# Side-chain changes in a minibinder against a Bacteroidales fimbrillin family protein

The target is a fimbrillin family protein from Bacteroidales, possibly a single domain of it.

Target sequence: MAKNTIPLTLLMSAMAITAASCSESNEDPNPDRISGNEIRFAASTEYSRAGDITVNNLTSFNVYAYTGADDDSQPFMDNVIVTKTGTNVWTYTPLKYWPAKQTVDFYAFAPASWVGKSGPLMPVPYDASSGTEDIVYAVSPDMSGNTGQPNAQVVFNFRHALSKLTIKMSSSDTKLKVVVSNVAMSNILTKGNFTFPSSSTALAPTSETVGSWSDQNTPMAYVLHWSQAMSEMLTLTTTPTVLAASGLGRGGVMYVLPQELTWRSNGSGNDTYIAVMCTVYDAASGTKLWPNANTPEDNLINGSTNGDGLLKFPLSTSIYSEWQPGCHYIYNLVINSNEDMGAIEFGTPSVDTFISIETNYG

Starting minibinder sequence: MVKLKIKFKGRTILIEVPENQAEIFEYLADEISDDDDDDDDDKEEILERIKKFKEFYQFLKLAGFTDKDSVEIFLNAKEFVEFIEK

The predicted pose of the binder on its target:
């Protein structure tokens, strides 16, 4: 159904199209390149979940586009930079025009360095070892200038390709003084290959509309807290201390490679876990309680009871055995004691809510 | 921060550590191969080197090495540790 009423924005676009058409009509008799048929883009930066990620900070993205006749060697749009130049205004150069009888598949991503020249049709290698870089993608398949919105605006629904972590620590027993010197996350794979989904236009992600990771490799230990002096050690309270929020100075990781998590060898081999070095004291007397002569060897450092003990918290749980793209995992590590049995008991971590960037028109 | 590659028992692990701890592995590997003099000034320097190694040993434990493997890495650091840059 043709529309005879044009909003002011569409009228301004029509005038810009007319100017561009004048320059093109001098060179090409191709009937597929008609005036008013340029491709335009939009993206939303309005919606976010609570947390450390700031909403609305997307200022550019790159685009690959393919028609039914194109392939990787000759894409319709080849890594084109699209920049936010005004409120809800995204521009790029040189302009591309809708083909008359073909649909176009659009792939968008940010930052530009992530996908780069390899393009979206082959698995894309990525190195997540910094722990601090967020990467986003979108796929809008089967787009046409003759369907959907007037002037065929391509609206991208961007998704996060990585997983986000928040690590919290507390002690629930006020009779104890728990002093933590070092915390790390161990055996975390940091490199992998990302495969774009066929579409991301649905607001609710599904396994078929979310990108996937493969060939994860290169295990690393991520520092969550590192003390070089007594003043840097953490004395736990009943109020959780957030570890991953501080960046990489004395620790901190926020974004990790989606991967399967393993706990099959009680903290050896390829098992993934959070390792905690700490000492437990009686809060009233200051007497060291743990580690002690009864502490199992697996919880001793160098077989010694004279310093910190070692605790390992599985990252894999009965509920979650993997990190998925676009998900936010919150680990609440609780250190307790069972005074009646003389053993130190440790709380089960919990996993909570997702982080996503979704478009909202408003 | 600097990156170390540790290859041990079929595992390759990339570790990112403070630069001063990367130097400890190189220094202690040399220290293990040499006898020290009993000079008082040398004793204070040796104690400081041992203290820095204890910090890095804790990092090996955090990274998931067993006590036995950590001692073996410590005793043969030049064989198993490669410094890399990003």
């Amino acid at each position: 159904m043709a529309k005879n009423t044009i909003p002011l924005t569409l009228l301004m676009s029509a005038m810009a199209i007319t100017a561009a058409s004048c320059s093109e009509s001098n060179e090409d008799p191709n009937p597929d390149r008609i005036s008013g048929n340029e491709i335009r883009f939009a993206a939303s930066t309005e919606y976010s979940r609570a947390g450390d990620i700031t909403v609305n900070n997307l200022t550019s993205f790159n685009v690959y586009a393919y028609t039914g006749a194109d392939d990787d060697s000759q894409p319709f749009m080849d890594n084109v930079i699209v920049t936010k130049t005004g409120t809800n205004v995204w521009t790029y150069t040189p302009l591309k025009y809708w083909p008359a009888k073909q649909t176009v598949d659009f792939y968008a991503f940010a930052p530009a360095s992530w996908v780069g020249k390899s393009g979206p049709l082959m698995p894309v290698p990525y190195d997540a070892s910094s722990g601090t870089e967020d990467i986003v993608y979108a796929v809008s398949p089967d787009m046409s200038g003759n369907t959907g919105q007037p002037n065929a605006q391509v609206v991208f629904n961007f998704r996060h390709a990585l997983s986000k972590l928040t690590i919290k620590m507390s002690s629930s027993d006020t009779k104890l003084k728990v002093v933590v010197s070092n915390v790390a996350m161990s055996n975390i794979l940091t490199k992998g290959n990302f495969t774009f989904p066929s579409s991301s236009t649905a607001l609710a992600p599904t396994s078929e509309t979310v990108g996937s990771w493969s060939d994860q490799n290169t295990p690393m230990a991520y520092v969550l807290h590192w003390s070089q002096a007594m003043s840097e050690m953490l004395t736990l309270t009943t109020t959780p201390t957030v570890l991953a929020a501080s960046g990489l100075g004395r620790g901190g990781v926020m974004y990790v490679l989606p991967q399967e998590l393993t706990w099959r060898s009680n903290g050896s081999g390829n098992d993934t876990y959070i390792a905690v070095m700490c000492t437990v004291y009686d809060a009233a007397s200051g007497t060291k309680l743990w580690p002690n002569a009864n502490t199992p060897e697996d919880n001793l450092i160098n077989g010694s009871t004279n310093g910190d003990g070692l605790l390992k918290f599985p990252l894999s749980t009965s509920i979650y055995s993997e990190w998925q793209p676009g998900c936010h995992y919150i680990y609440n590590l609780v250190i307790n004691s069972n005074e009646d049995m003389g053993a130190i008991e440790f709380g089960t971590p919990s996993v909570d809510t997702f982080i996503s960037i979704e478009t909202n028109y408003g | 921060m600097v990156k170390l590659k540790i290859k041990f028992k079929g595992r390759t692990i990339l570790i990112e550590v403070p630069e001063n701890q990367a130097e400890i592995f190189e220094y202690l590997a040399d220290e293990i191969s040499d006898d020290d003099d009993d000079d008082d000034d040398d004793k204070e320097e040796i104690l400081e080197r041992i203290k820095k190694f204890k910090e890095f040993y804790q990092f090996l434990k955090l990274a998931g090495f067993t006590d036995k493997d950590s001692v073996e890495i410590f005793l043969n650091a030049k064989e198993f540790v490669e410094f890399i840059e990003k």

All structures and binding outcomes described here are computed predictions, not measurements.

## 1. K61R/D67N

The first design changes binder Lys61 in helix 3 and Asp67 in helix 4. Neither has assignable contacts, because the starting binder cannot be placed reliably on the target. With K61R/D67N, predicted binding comes out far stronger, and this design becomes the current lead.

Arg61 hydrogen-bonds to the backbone of target Asp298 and Leu300. Asn67 bonds to target Glu297 and to the backbone there and at Leu300 and Asn302. Both new side chains are hydrogen-bond donors, which probably suits exposed carbonyls, and losing a negative charge near Glu297 may also help.

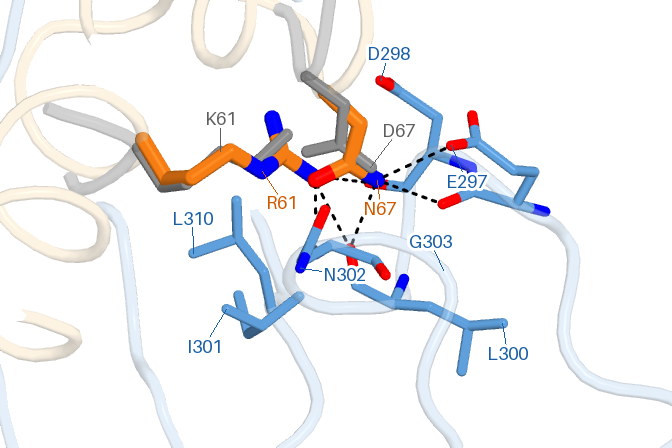
D67N and K61R near target Glu297, Asp298, Leu300 and Asn302, with old side chains gray, new ones orange and target residues blue. In every panel, a dashed line is a polar contact in that particular model; some don't hold up in repeat predictions, and the text doesn't count them.

## 2. E16Y/A63Y

Binder Glu16, in strand 2, lies against target Met220 and forms a salt bridge with Arg250. Binder Ala63, in helix 3, bonds through its backbone to target Ser186. The E16Y/A63Y design shows a large loss of predicted affinity and is dropped.

No dependable binding arrangement remains. Either ring could crowd the interface, particularly the one replacing a small alanine.

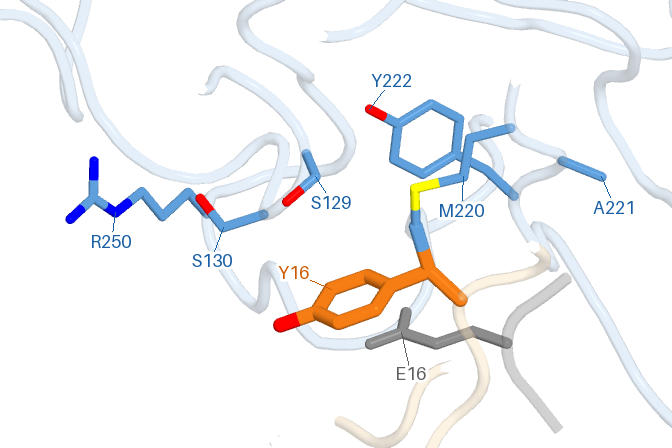
E16Y beside target Met220 and Arg250.

## 3. R61N/V71T

Binder Arg61 bonds to the backbone of target Asp298 and Leu300, while Val71 in helix 4 has no stable partner. When R61N/V71T modifies the binder, its predicted affinity falls sharply, and the current lead stands.

Neither new residue holds a contact. The binder shifts, its Tyr57 leaves target Ile301 and Asn302, and its Asn67 loses the bond to Leu300. Asparagine is probably too short to stand in for arginine, although V71T may contribute.

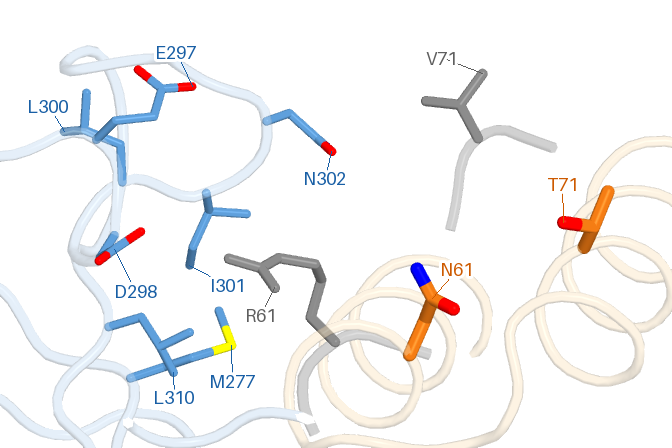
R61N and V71T with target Asp298, Leu300, Ile301 and Asn302.

## 4. K3R/E16D

Binder Lys3, in strand 1, hydrogen-bonds to target Ser129 and touches Met220. Binder Glu16 contacts target Met220 and Arg250. With K3R/E16D, modelled binding comes out stronger, and both changes enter the current lead.

Arg3 keeps the Ser129 bond but leaves Met220, while the shorter Asp16 keeps Met220 and gives up the salt bridge. That bridge thus appears dispensable, but the contacts do not explain the improvement.

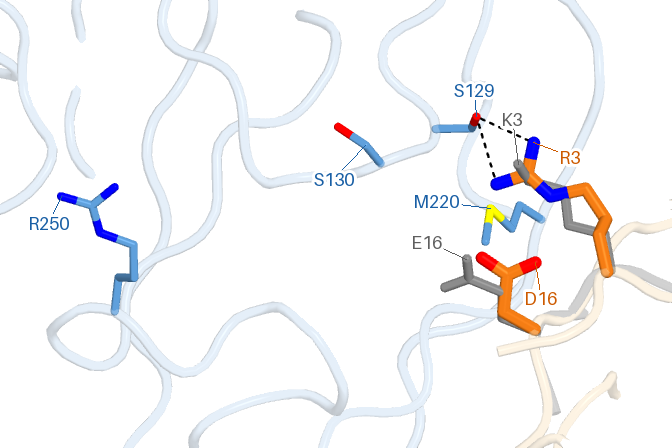
E16D and K3R near target Ser129, Met220 and Arg250.

## 5. L14R/P18L

Binder Leu14, in strand 2, rests against target Thr218 and Met220 and pairs backbone to backbone with Pro219 and Ala221. Binder Pro18, in the following loop, touches target Trp226. L14R/P18L brings a large loss of predicted affinity and is discarded.

The binder no longer settles in a reliable position. Arginine puts a charge at a largely nonpolar contact, and removing proline may loosen the loop.

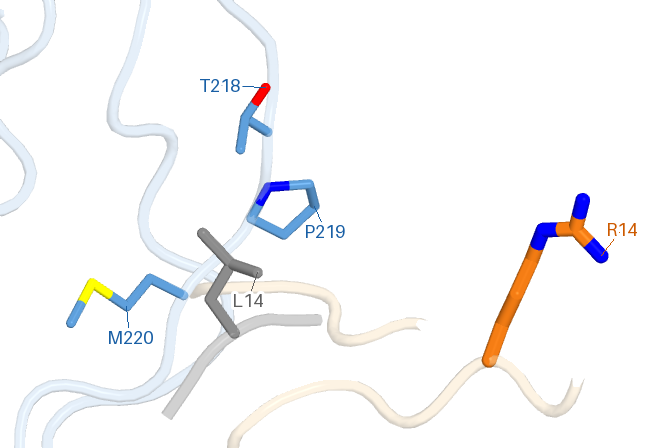
L14R near target Thr218, Pro219 and Met220, with the variant overlaid on the earlier design's pose.

## 6. I13F/N67S

Binder Ile13, in strand 2, touches target Pro219 and Met220, and binder Asn67 bonds to target Glu297 and the Leu300 backbone. After I13F/N67S, expected affinity falls steeply, so neither change is kept.

Phe13 extends its contacts to target Asn187 and Ala221, and binder Tyr57 gains a bond to the Ile301 backbone. Ser67, however, only grazes target Ile301. Serine may be too short to reproduce the amide's bonds, and the wider contact of Phe13 need not be favorable.

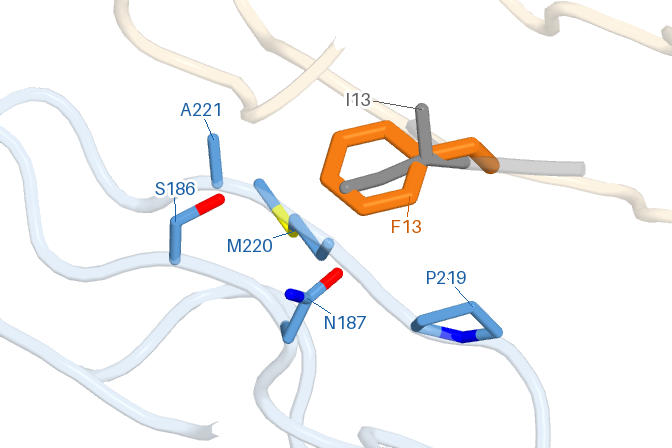
I13F among target Asn187, Pro219, Met220 and Ala221.

## 7. R11F/L14S

In the binder's strand 2, Arg11 hydrogen-bonds to target Asn187, and Leu14 lies on target Thr218 and Met220. With R11F/L14S, computed binding comes out far weaker than for the current lead, which is retained.

The complex cannot be modelled with confidence. Phenylalanine cannot make arginine's side-chain bond, and serine offers little nonpolar surface, so either could be responsible.

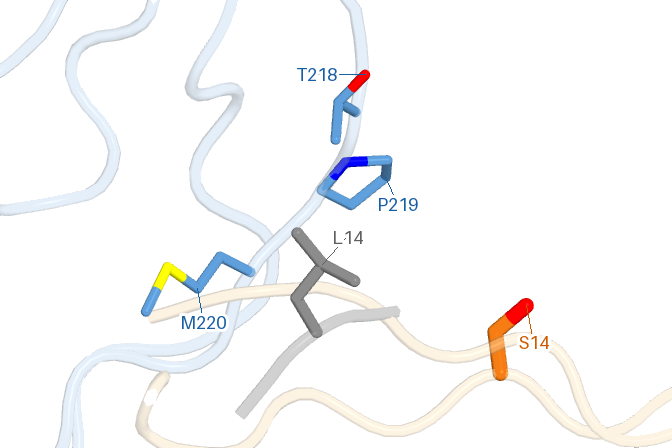
L14S near target Thr218, Pro219 and Met220, with the variant overlaid on the earlier design's pose.

## 8. N67D/S70T

This design restores aspartate in place of binder Asn67, which bonds to target Glu297 and Leu300, and changes Ser70, which has no lasting contact. N67D/S70T gives a loss of predicted affinity and is set aside.

Asp67 touches only target Asn302, and Thr70 finds no partner. Binder Arg61 loses a bond to the target's Ile301 backbone, although Gln58 gains one to Asn182. A carboxylate cannot donate hydrogen bonds and may repel Glu297, making N67D the likelier cause.

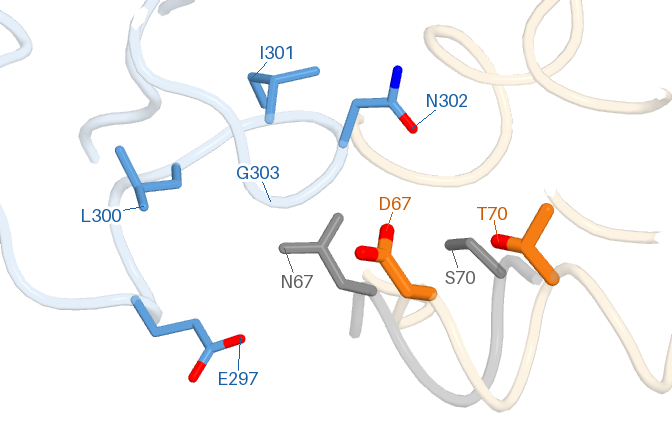
N67D and S70T near target Glu297, Leu300 and Asn302.

## 9. D16A/L62Y

Binder Asp16 touches target Met220, while Leu62 in helix 3 sits against target Asn182, Ala184 and Met277. Once D16A/L62Y is introduced, modelled affinity falls considerably, and the current lead is unchanged.

Ala16 pairs with the backbone of target Ala221. Tyr62 keeps Ala184 and Met277 and bonds through its backbone to target Tyr273, but loses Asn182. Binder Leu14, Ile15 and Tyr57 part from target Thr218, Val223 and Ile301, respectively. These scattered losses suggest that the ring may displace the binder, though D16A is not excluded.

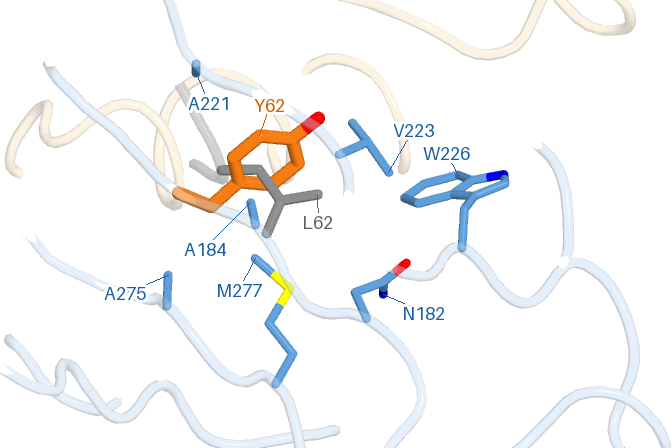
L62Y among target Asn182, Ala184, Trp226 and Met277.

## 10. I15L/N67R

Binder Ile15, in strand 2, contacts target Ala221 and Val223, and binder Asn67 bonds to target Glu297 and Leu300. With I15L/N67R, predicted binding comes out much weaker, and the design is abandoned.

No trustworthy placement is found. Arginine can donate hydrogen bonds but may be too long here, while leucine lacks the β-branching that makes isoleucine well suited to strands.

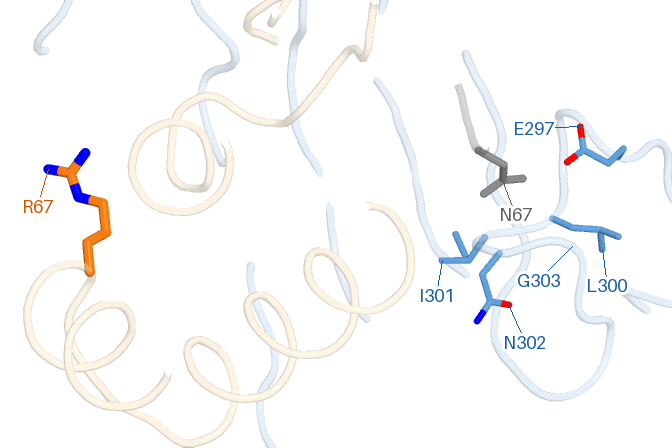
N67R near target Glu297, Leu300 and Asn302, with the variant overlaid on the earlier design's pose.

## 11. L14F/L62W

Binder Leu14 touches target Thr218 and Met220, and binder Leu62 touches target Asn182, Ala184 and Met277. The L14F/L62W design shows a large loss of computed affinity and is not carried forward.

The binder's position becomes uncertain. Both replacements are hydrophobic, so the difficulty more plausibly lies in fitting bulky, rigid rings.

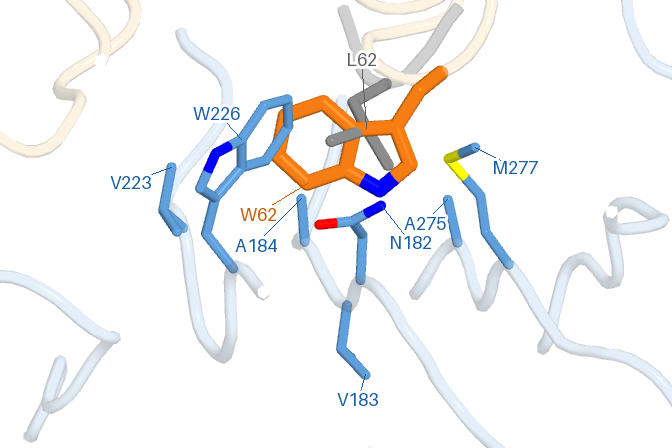
L62W among target Asn182, Ala184, Val223, Trp226 and Met277.

## 12. L14M/L62F

The same binder leucines, facing target Met220 and Met277 respectively, now become methionine and phenylalanine. Under L14M/L62F, expected affinity drops sharply, and both leucines stay.

Again no reliable complex emerges. Every aromatic tried at position 62 has accompanied a large loss, suggesting a shape preference, but each came with another change.

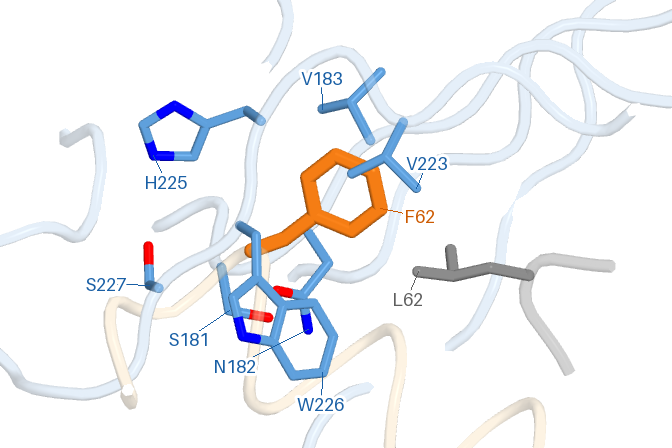
L62F near target Asn182, Val223 and Trp226, with the variant overlaid on the earlier design's pose.

## 13. I13N/A63V

Binder Ile13 lies against target Pro219 and Met220, and binder Ala63 makes a backbone bond to target Ser186. With I13N/A63V, predicted binding comes out stronger, and this design becomes the current lead.

Asn13 has no persistent contact, while Val63 meets target Ala221. Binder Arg3 now touches target Met220, and Gln21 and Phe25 reach Leu248. In exchange, binder Arg11 loses target Asn187, and Leu14 loses Thr218 and its pairing with Pro219. Valine may fill a small nonpolar space, or removing isoleucine may let the binder settle differently.

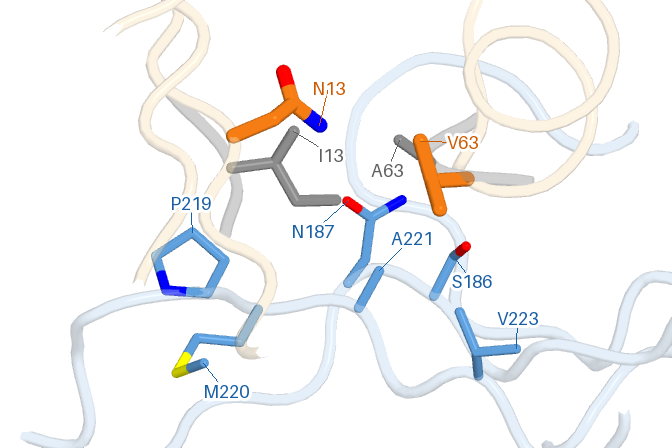
A63V and I13N near target Ser186, Pro219, Met220 and Ala221.

## 14. L14I/F25H

Binder Leu14 now touches target Met220 and pairs with Ala221, while Phe25 in helix 1 lies against target Trp226 and Leu248. L14I/F25H produces a large loss of predicted affinity and is dropped.

Ile14 preserves leucine's contacts and restores pairing with target Pro219, and binder Arg11 and Asn13 bond to Asn187. His25, however, holds no contact, and binder Gln21, Glu55 and Leu62 lose target Leu248, Gln228 and Asn182, respectively. Polar histidine probably suits this hydrophobic patch poorly, although L14I cannot be cleared.

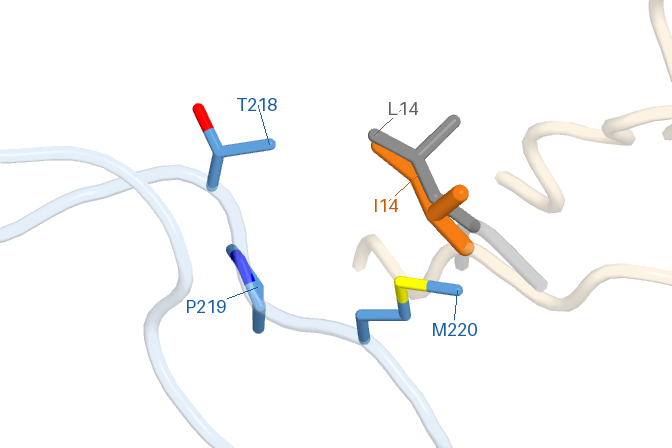
L14I beside target Thr218, Pro219 and Met220.

## 15. P18K/E55D

Binder Pro18 now rests on target Leu248, and Glu55 in helix 3 lies along target Trp226 and Gln228. When P18K/E55D is applied, modelled affinity falls, and the current lead stands.

Lys18 bonds to the backbone of target Gly247 instead, and Asp55 only brushes Trp226. Binder Gln58 and Phe59 gain target Met277 and Leu248, but Leu62 loses Val223. The shorter acid may lack the necessary reach, and lysine may replace proline's compact contact poorly.

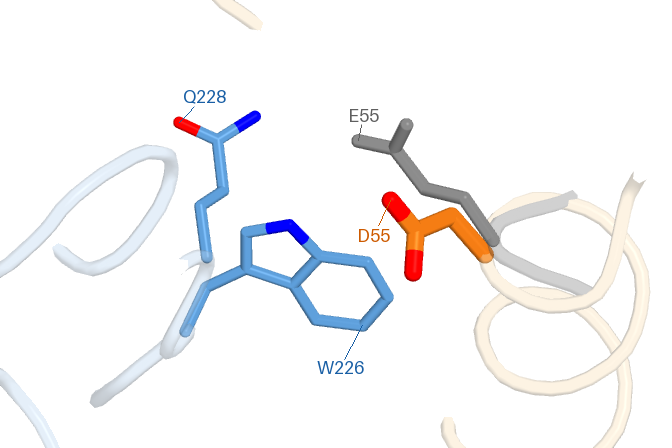
E55D beside target Trp226 and Gln228.

## 16. D16R/E55D

Binder Asp16 touches target Met220, and binder Glu55 contacts target Trp226 and Gln228. With D16R/E55D, computed binding comes out weaker, and neither change is adopted.

Arg16 spreads across target Ser130, Met220, Tyr222 and Leu248 and pairs with the backbone of Ala221 and Val223. Yet Asp55 again scarcely reaches Trp226, binder Arg3 loses target Ser129, and binder Gln21 and Phe25 lose Leu248. Arginine may displace useful contacts, while the recurrence of E55D in weaker designs suggests that glutamate's length matters.

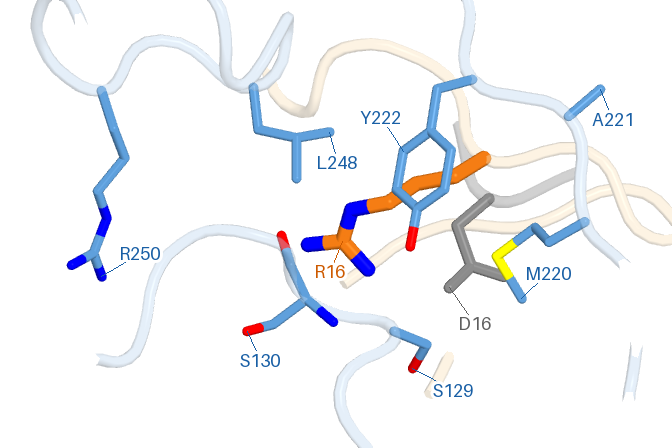
D16R among target Ser130, Met220, Tyr222 and Leu248.

## The final design and what the target favors

The best design overall is design 13, which carries K3R/I13N/E16D/K61R/A63V/D67N. It is predicted to bind far more strongly than the starting binder, through a confidently modelled interface.

Final sequence: MVRLKIKFKGRTNLIDVPENQAEIFEYLADEISDDDDDDDDDKEEILERIKKFKEFYQFLRLVGFTNKDSVEIFLNAKEFVEFIEK

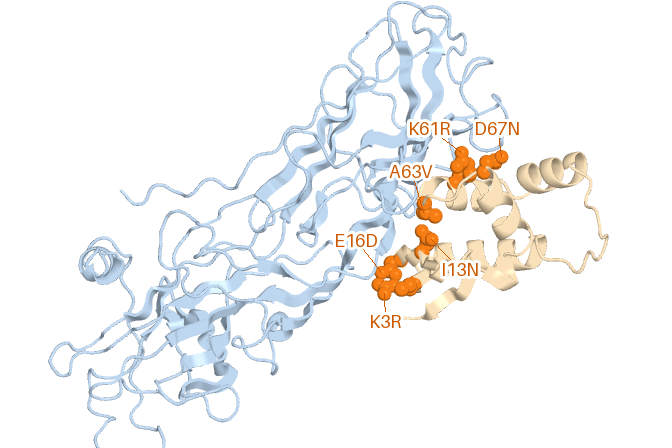
The whole final complex, with the target pale blue, the binder pale orange and side chains that differ from the start as orange spheres.

Because changes always came in pairs, preferences at individual positions are inferences. The predictions favor a binder strand that pairs with target Ala221, with Leu14 against Met220 and Ile15 against Ala221. Nearby, they favor binder Arg3 bonding to target Ser129, Arg11 bonding to Gly269 and Asn270, a short Asp16, and Asn13 together with Val63.

At the center, they favor leucine at binder position 62, nestled among target Ala184, Val223, Trp226 and Met277. Binder Pro18, Phe25 and Phe59 supply nonpolar surface for target Leu248 and Trp226, and Glu55 has the length to reach Gln228.

Along target Glu297 to Asn302, they favor hydrogen-bond donors of suitable reach: arginine at binder position 61, flanked by Tyr57, and asparagine at 67. Asn67 bonds here in earlier leads, though it is not among the final model's steady contacts.

The predictions disfavor replacing binder Leu14, placing aromatics at 13, 62 or 63, putting a polar ring at 25, shortening 55 or 61, and using aspartate, serine or arginine at 67. Added contacts at one position are no guarantee of better predicted binding, especially when contacts are lost elsewhere.